Nanobody design against an OmpR/PhoB-type domain from Burkholderiales

The binder covers a largely hydrophobic helical surface of this OmpR/PhoB-type domain-containing protein, along with neighboring loops and both ends of the chain shown. Basic side chains line its rim. All structures and changes in binding reported here are predictions, not measurements.

Target: MRLPPTEHRLLAVLVVNASKVRTTPELLRMVWGPNQADNTHYLRIYIGRLKHKLKENPAQPQYLITETCVGYRFELP

Starting nanobody: EVQLVESGGGLVQPGGSLRLSCAASGSIDGVIYTAWYRQAPGKGRELVAGIVDGIETNYADSVKGRFTISRDNAKNTLYLQMNSLRPEDTAVYYCAFLIDDDDYYRIIPYWGQGTLVTVSS

Structure prediction before any mutation:
């Protein structure tokens, strides 16, 4: 089963600017559109799904790095 | 399984040009992202250029206007045309593919082994 469209879009947004921190408001806007004030929990869920598919070690995250209270960035180690 | 083989590195004078190639073998259905990274001696690996979904490109600020990334889907080959080379471009260049492997419900990164580019008088 291919990556679902929302997961794909979230990953694409993160990888196109690898190593740069993308803020939570930026990610919400870029993935779900400009009127998405209530979707912060969706972002956490979808980040979690991507981490699972990347086989992240939760003790040592390598691909999807949470910047606490700011957002997320993608690394390709 | 996907294997990536880089070629085209070498020694070139400042202002010169090189074209790097990264040939992919194996099944590349589901490629999300293809990119060139580089690592200079004593430094971390950094993004040079990438293509998302075969369409959207991104370049590091230091290479914009000088480097062009492109992909030949028929040959499963990723290219980096490097023009107006400078000594600070000296590095080992690596290609990377990020692939949605539907059979295992995973996203798998693949790396080549690297090709050395030296820009020196």
């Amino acid at each position: 089963m291919r990556l679902p469209p929302t997961e794909h879009r979230l990953l694409a947004v993160l990888v196109v600017n690898a190593s740069k921190v993308r803020t939570t408001p930026e990610l919400l806007r870029m993935v779900w559109g400009p009127n998405q004030a209530d979707n912060t929990h969706y972002l956490r869920i979808y980040i979690g799904r991507l981490k699972h598919k990347l086989k992240e070690n939760p003790a040592q995250p390598q691909y999807l790095i949470t910047e606490t209270c700011v957002g997320y960035r993608f690394e390709l180690p | 399984e996907v294997q990536l083989v880089e070629s085209g590195g070498g020694l070139v004078q400042p202002g010169g040009s090189l074209r790097l190639s990264c040939a992919a073998s194996g099944s590349i259905d589901g490629v999300i992202y293809t990119a060139w990274y580089r690592q200079a001696p004593g430094k971390g690996r950094e993004l040079v250029a990438g293509i998302v979904d075969g369409i959207e490109t991104n370049y590091a600020d230091s290479v914009k206007g000088r480097f062009t990334i492109s992909r030949d889907n028929a040959k499963n080959t990723l290219y980096l045309q490097m023009n107006s080379l400078r000594p600070e471009d000296t590095a080992v260049y690596y290609c990377a593919f990020l692939i949605d492997d539907d059979d295992y419900y995973r996203i798998i990164p693949y790396w080549g082994q690297g090709t050395l580019v030296t820009v020196s008088s």

Numbering is sequential along each chain and follows no antibody scheme. At the start, the binder's CDR1 and CDR2 lie over the target helix bearing His8, Leu11, Ala12, Val15 and Val16. CDR3 reaches from the target's Met1, Arg2 and Leu3 to Lys53, Leu54 and Lys55, and the framework meets the target's Leu76 and Pro77. Every change is made in the binder, on the baseline, meaning the best design so far.

Trial 1. The predicted affinity conferred by isoleucine 107 to leucine, in CDR3, exceeds that of the baseline. Both side chains sit among the target's Leu3, Leu11, Lys53 and Leu54, with a backbone hydrogen bond to Lys53. The unchanged contacts do not explain the gain, though leucine's branching may fit this hydrophobic hollow better. Leu107 is carried forward.

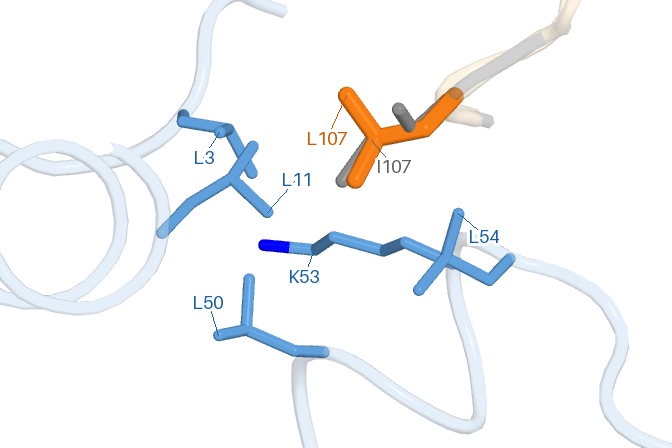
Isoleucine 107 to leucine beside the target's Leu3, Leu11, Lys53 and Leu54, with the old side chain gray, the new one orange and target residues blue. Only one of the repeated predictions is pictured each time, with dashes for its possible hydrogen bonds; the description keeps to bonds found in a majority of the models.

Trial 2. The variant with glycine 30 to arginine and tyrosine 33 to proline in CDR1, plus proline 109 to lysine in CDR3, is predicted to bind far less avidly than the baseline. It cannot be placed reliably, so its contacts are unknown. In the baseline, Tyr33 rests on the target's Val15 and Leu76, Pro109 meets the target's Tyr63, and Gly30 grazes its Arg2. Lost hydrophobic contact, altered loop shape or charge repulsion could each contribute.

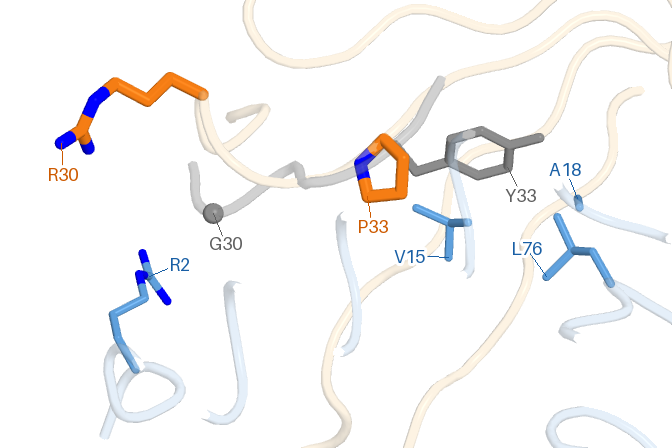
Tyrosine 33 to proline and glycine 30 to arginine, overlaid on the baseline pose near the target's Arg2, Val15 and Leu76.

Trial 3. As I read the prediction, glycine 30 to arginine with aspartate 100 to threonine, in CDR3, is a large loss for binding. Asp100 lies against the target's Arg2 and hydrogen-bonds to Arg2 and the Leu3 backbone, whereas Thr100 holds no lasting contact. Arg30 only brushes the target's Arg2 and His8, and the binder's Ile32 and Asp53 stop pressing on His8. Removing an acid and adding a base probably suits this basic edge poorly.

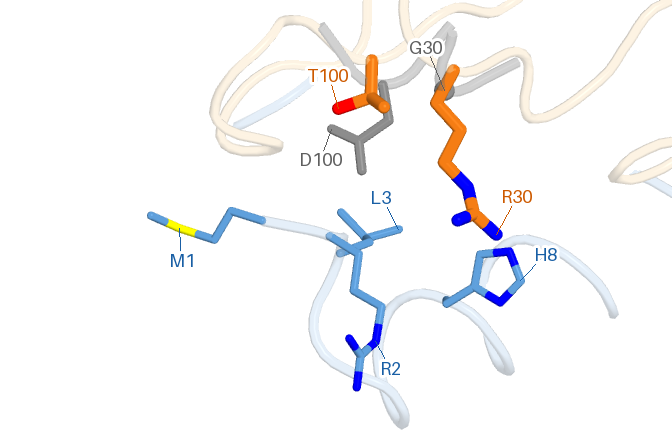
Aspartate 100 to threonine and glycine 30 to arginine near the target's Arg2, Leu3 and His8.

Trial 4. The computed affinity conferred by tyrosine 105 to glutamate and arginine 106 to glutamate, both in CDR3, exceeds that of the baseline. Glu106 keeps arginine's contact with the target's Lys55 and adds a salt bridge. Glu105 only skims the target's Met1 and Lys53, where tyrosine leaned on Met1, and the binder's Leu98 loosens from the target's Leu11. Added negative charge near the lysines is a plausible cause, but neither change is isolated. Both are carried forward.

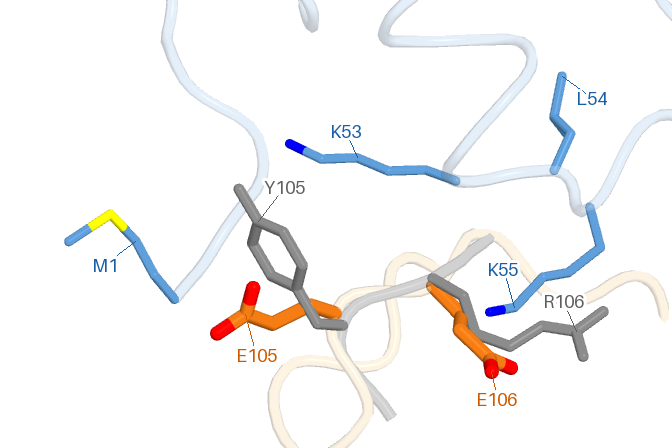
Arginine 106 to glutamate and tyrosine 105 to glutamate beside the target's Met1, Lys53 and Lys55.

Trial 5. The variant with glutamate 105 to glycine and glutamate 106 to proline is expected to bind far less avidly than the baseline. Gly105 loses touch with the target, and Pro106 meets the target's Lys55 without a salt bridge. The binder's Asp29 and Asp102 also give up contacts at the target's N-terminus, which suggests that the loop is reshaped as well as stripped of charge.

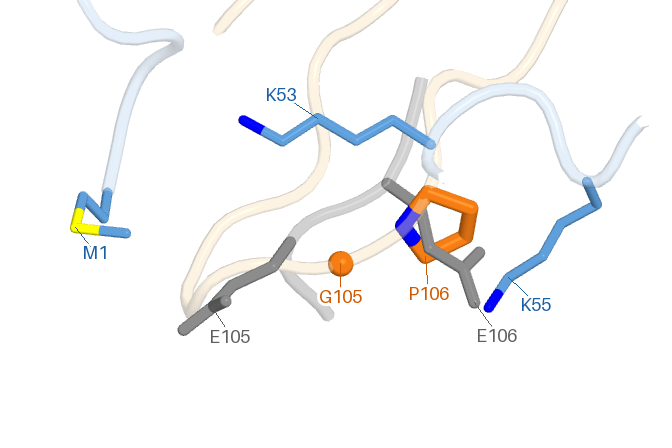
Glutamate 106 to proline and glutamate 105 to glycine near the target's Met1, Lys53 and Lys55.

Trial 6. The way I see it, tyrosine 33 to glutamate, leucine 98 to phenylalanine in CDR3 and leucine 107 to tyrosine add up to a large predicted loss. No dependable pose emerges. In the baseline all three face hydrophobic surface, with Leu98 lightly touching the target's Leu11, Leu54, Phe74 and Leu76. A charge beside the target's Val15 and bulkier rings in the center may both be hard to accommodate.

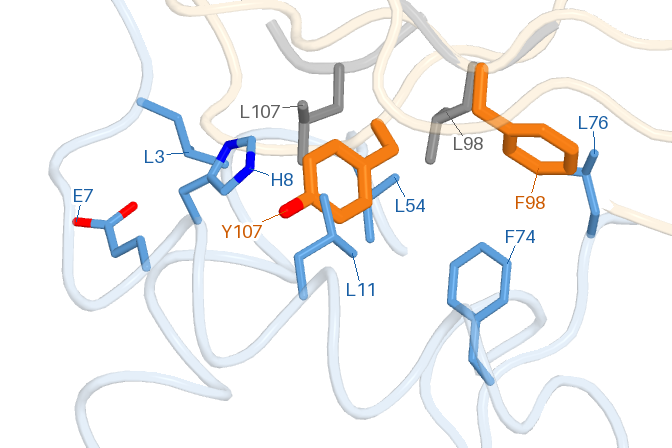
Leucine 107 to tyrosine and leucine 98 to phenylalanine, overlaid on the baseline pose near the target's Leu3, Leu11, Leu54 and Phe74.

Trial 7. The modelled affinity conferred by threonine 57 to isoleucine and asparagine 58 to isoleucine, in CDR2, trails that of the baseline by a wide margin. Neither residue at 57 engages the target steadily. Ile58 lies against the target's Val15 and Val16 but cannot make asparagine's hydrogen bond to the Val16 backbone. The binder's Asp53 also loses its bond to the target's His8, so extra hydrophobic contact seems a poor trade for these polar anchors.

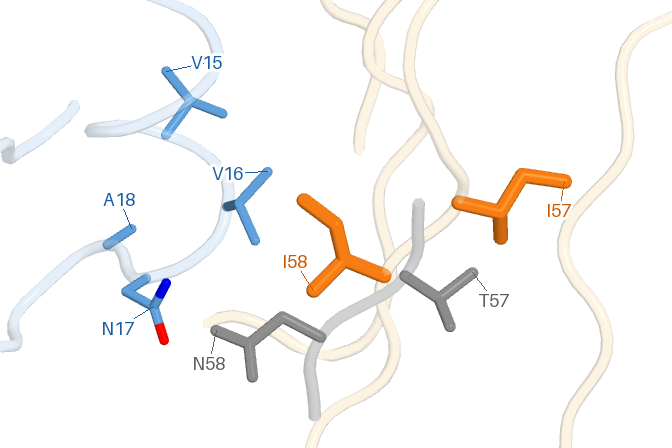
Asparagine 58 to isoleucine and threonine 57 to isoleucine beside the target's Val15, Val16 and Asn17.

Trial 8. The variant with aspartate 29 to phenylalanine in CDR1, valine 52 to alanine in CDR2 and aspartate 101 to tryptophan in CDR3 is predicted to bind less avidly than the baseline. Phe29 forfeits a salt bridge to the target's Arg2, and Trp101 finds no partner where aspartate grazed Arg2. Valine spans the target's Ala12, Val15 and Val16, but Ala52 reaches only Ala12. Lost charge and thinner packing may both matter.

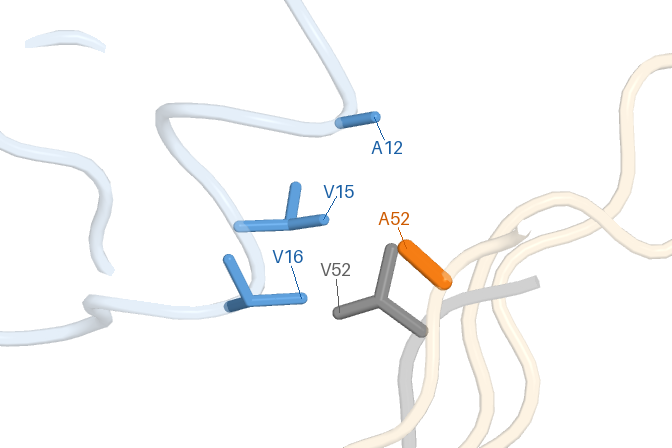
Valine 52 to alanine facing the target's Ala12, Val15 and Val16.

Trial 9. To my eye, aspartate 101 to glutamine, aspartate 102 to glutamate and isoleucine 108 to arginine, all in CDR3, are a predicted gain for binding. Like aspartate, Glu102 lies against the target's Met1 and Arg2 and hydrogen-bonds to the Met1 backbone. It also forms a salt bridge with Arg2, probably through its longer reach. Gln101 and Arg108 make no sustained target contact, but indirect effects cannot be excluded. All three are carried forward.

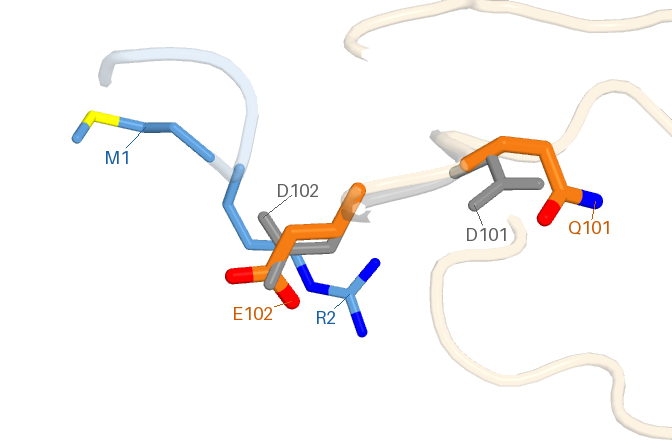
Aspartate 102 to glutamate and aspartate 101 to glutamine beside the target's Met1 and Arg2.

Trial 10. The predicted affinity conferred by tyrosine 33 to isoleucine, aspartate 53 to leucine in CDR2 and alanine 96 to leucine in CDR3 falls far short of the baseline's. The complex is too uncertain to interpret. The changes remove the ring against the target's Val15 and Leu76 and the side chain that hydrogen-bonds to its His8. They also add bulk where Ala96 just reaches the target's Leu76.

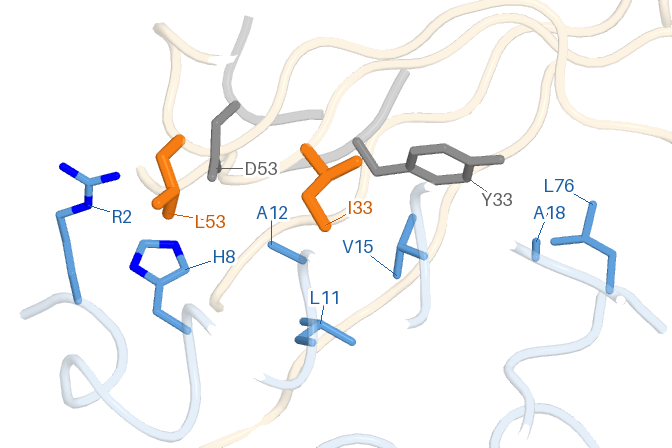
Tyrosine 33 to isoleucine and aspartate 53 to leucine near the target's His8, Val15 and Leu76.

Trial 11. The isoleucine 28 to threonine variant, altered in CDR1, is predicted to bind about as well as the baseline. Neither side chain stays in contact with the target, which probably explains the tolerance. The baseline keeps Ile28.

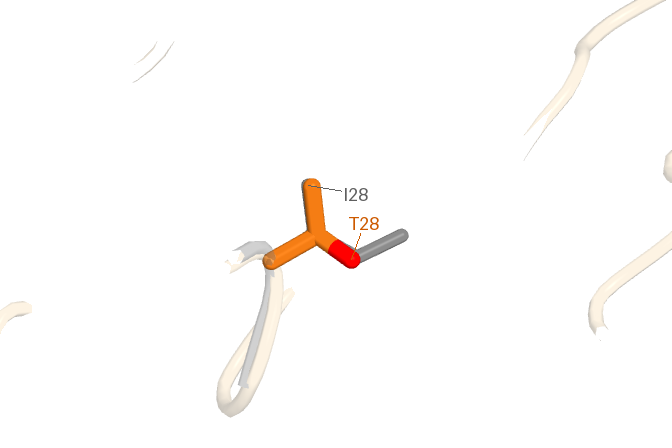
Isoleucine 28 to threonine, with no target residue near enough to draw.

Trial 12. I take aspartate 100 to tyrosine, glutamate 105 to tyrosine and leucine 107 to lysine to be a large loss for predicted binding. The pose shifts. Lys107 leaves the target's Leu3 and Leu11 for Leu54, Lys55 and Tyr63. Tyr100 trades the hydrogen bonds at the target's N-terminus for contact with Met1 and Lys53, while Tyr105 stays clear. A charged residue at 107 likely suits the hydrophobic hollow badly, though two acids disappear as well.

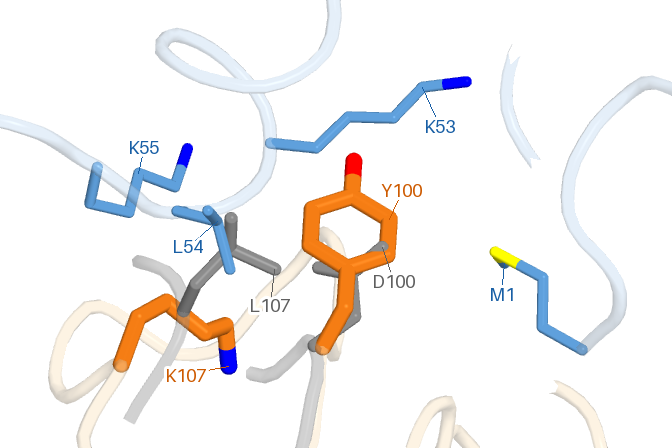
Leucine 107 to lysine and aspartate 100 to tyrosine near the target's Met1, Lys53, Leu54 and Lys55, with the old binder overlaid on the new pose.

Trial 13. The computed affinity conferred by valine 52 to alanine, threonine 57 to valine and asparagine 58 to tryptophan lies far below the baseline's. Ala52 only brushes the target's Ala12, Val15 and Val16, and Val57 loses a faint contact with Val16. Trp58 rests on the target's Val16 without the backbone hydrogen bond, echoing trial 7. A new salt bridge from the binder's Glu56 to the target's Arg9 apparently cannot compensate.

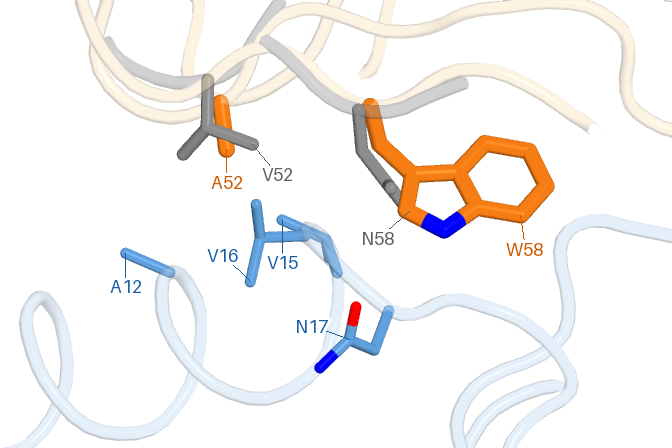
Valine 52 to alanine and asparagine 58 to tryptophan beside the target's Ala12, Val15 and Val16.

Trial 14. The variant with glutamate 106 to alanine and leucine 107 to tyrosine is expected to bind far less avidly than the baseline. Ala106 has only a weak touch on the target's Lys55. Tyr107 keeps the backbone bond to the target's Lys53 but leaves Leu3, reaching Leu50, His8 and Glu7, to which it hydrogen-bonds. The binder's Ile32 and Asp53 lose their hold on His8, so the ring may displace useful contacts.

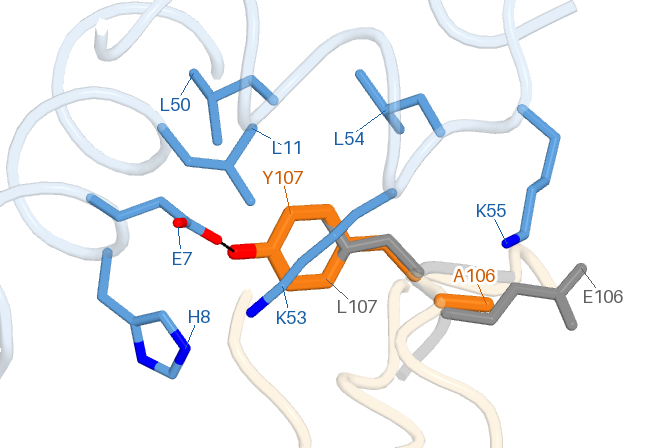
Leucine 107 to tyrosine and glutamate 106 to alanine near the target's Glu7, His8, Leu11 and Lys55.

Trial 15. On my reading, isoleucine 32 to proline in CDR1 with proline 109 to threonine is a large predicted loss. Isoleucine sits firmly on the target's His8 and Leu11, which Pro32 scarcely reaches. Thr109 keeps contact with the target's Tyr63 and Leu76 and adds a hydrogen bond to Tyr63. Yet the binder's Asp100 and Glu102 loosen from the target's N-terminus, hinting that moving prolines disturbs the loops.

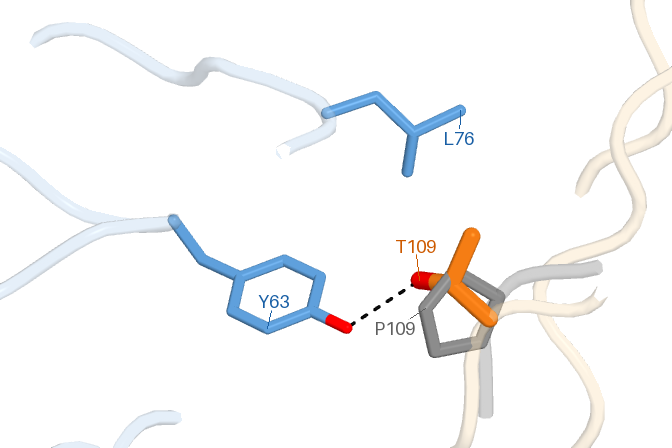
Proline 109 to threonine beside the target's Tyr63 and Leu76.

Trial 16. The predicted affinity conferred by leucine 98 to phenylalanine trails that of the baseline badly. Leu98 sits against the target's Phe74, whereas the variant yields no trustworthy pose. The space probably cannot take a ring, and this change alone could account for trial 6.

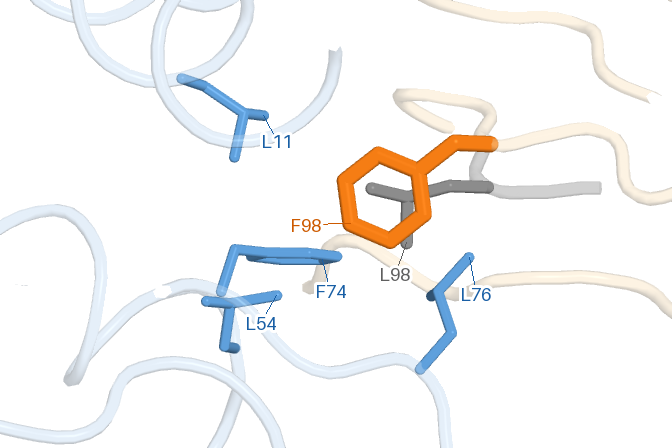
Leucine 98 to phenylalanine among the target's Leu11, Leu54, Phe74 and Leu76.

Trial 17. The variant with threonine 57 to leucine and glutamate 106 to arginine is predicted to bind about as well as the baseline and is not kept. Either residue at 57 merely grazes the target's Val16. Both residues at 106 lie against the target's Lys55, and this baseline shows no salt bridge there. Side-chain length may therefore matter more than charge, which cautions against crediting trial 4 to that bridge.

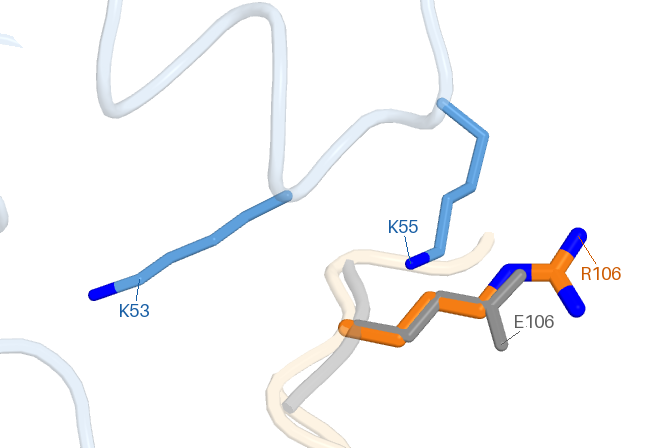
Glutamate 106 to arginine beside the target's Lys53 and Lys55.

The best design is that of trial 9, carrying Gln101, Glu102, Glu105, Glu106, Leu107 and Arg108, all in CDR3. Its interface is modelled with confidence, and it is predicted to bind far better than the starting nanobody.

Final sequence: EVQLVESGGGLVQPGGSLRLSCAASGSIDGVIYTAWYRQAPGKGRELVAGIVDGIETNYADSVKGRFTISRDNAKNTLYLQMNSLRPEDTAVYYCAFLIDQEDYEELRPYWGQGTLVTVSS

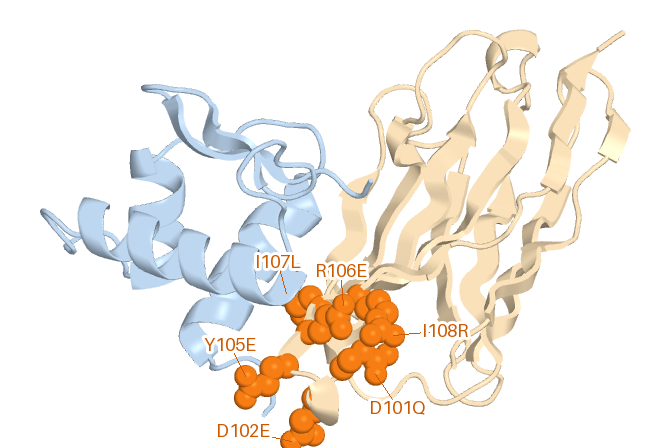
The final complex, with the target pale blue, the binder pale orange and side chains that differ from the start as orange spheres.

The predictions favor a center of moderately sized aliphatic side chains: Leu107 among the target's Leu3, Leu11 and Leu54, and Leu98 against its Phe74. Only these two interface positions are tested alone, so the remaining advice is more tentative. The binder's Ile32, Tyr33 and Val52 cover the target's first helix, while Tyr37, Pro109 and Trp111 gather around the target's Leu76.

At the rim, the predictions favor acids at binder positions 100 and 102 facing the target's N-terminus, Asp53 bonded to the target's His8, and Asn58 bonded to the target's Val16 backbone. Position 106 appears to want a long side chain of either charge beside the target's Lys55, while 28 and 57 look tolerant. They disfavor rings at 98 or 107, lysine at 107, a smaller residue at 52, adding or removing prolines in the contacting loops, and trading the rim's hydrogen bonds for hydrophobic bulk.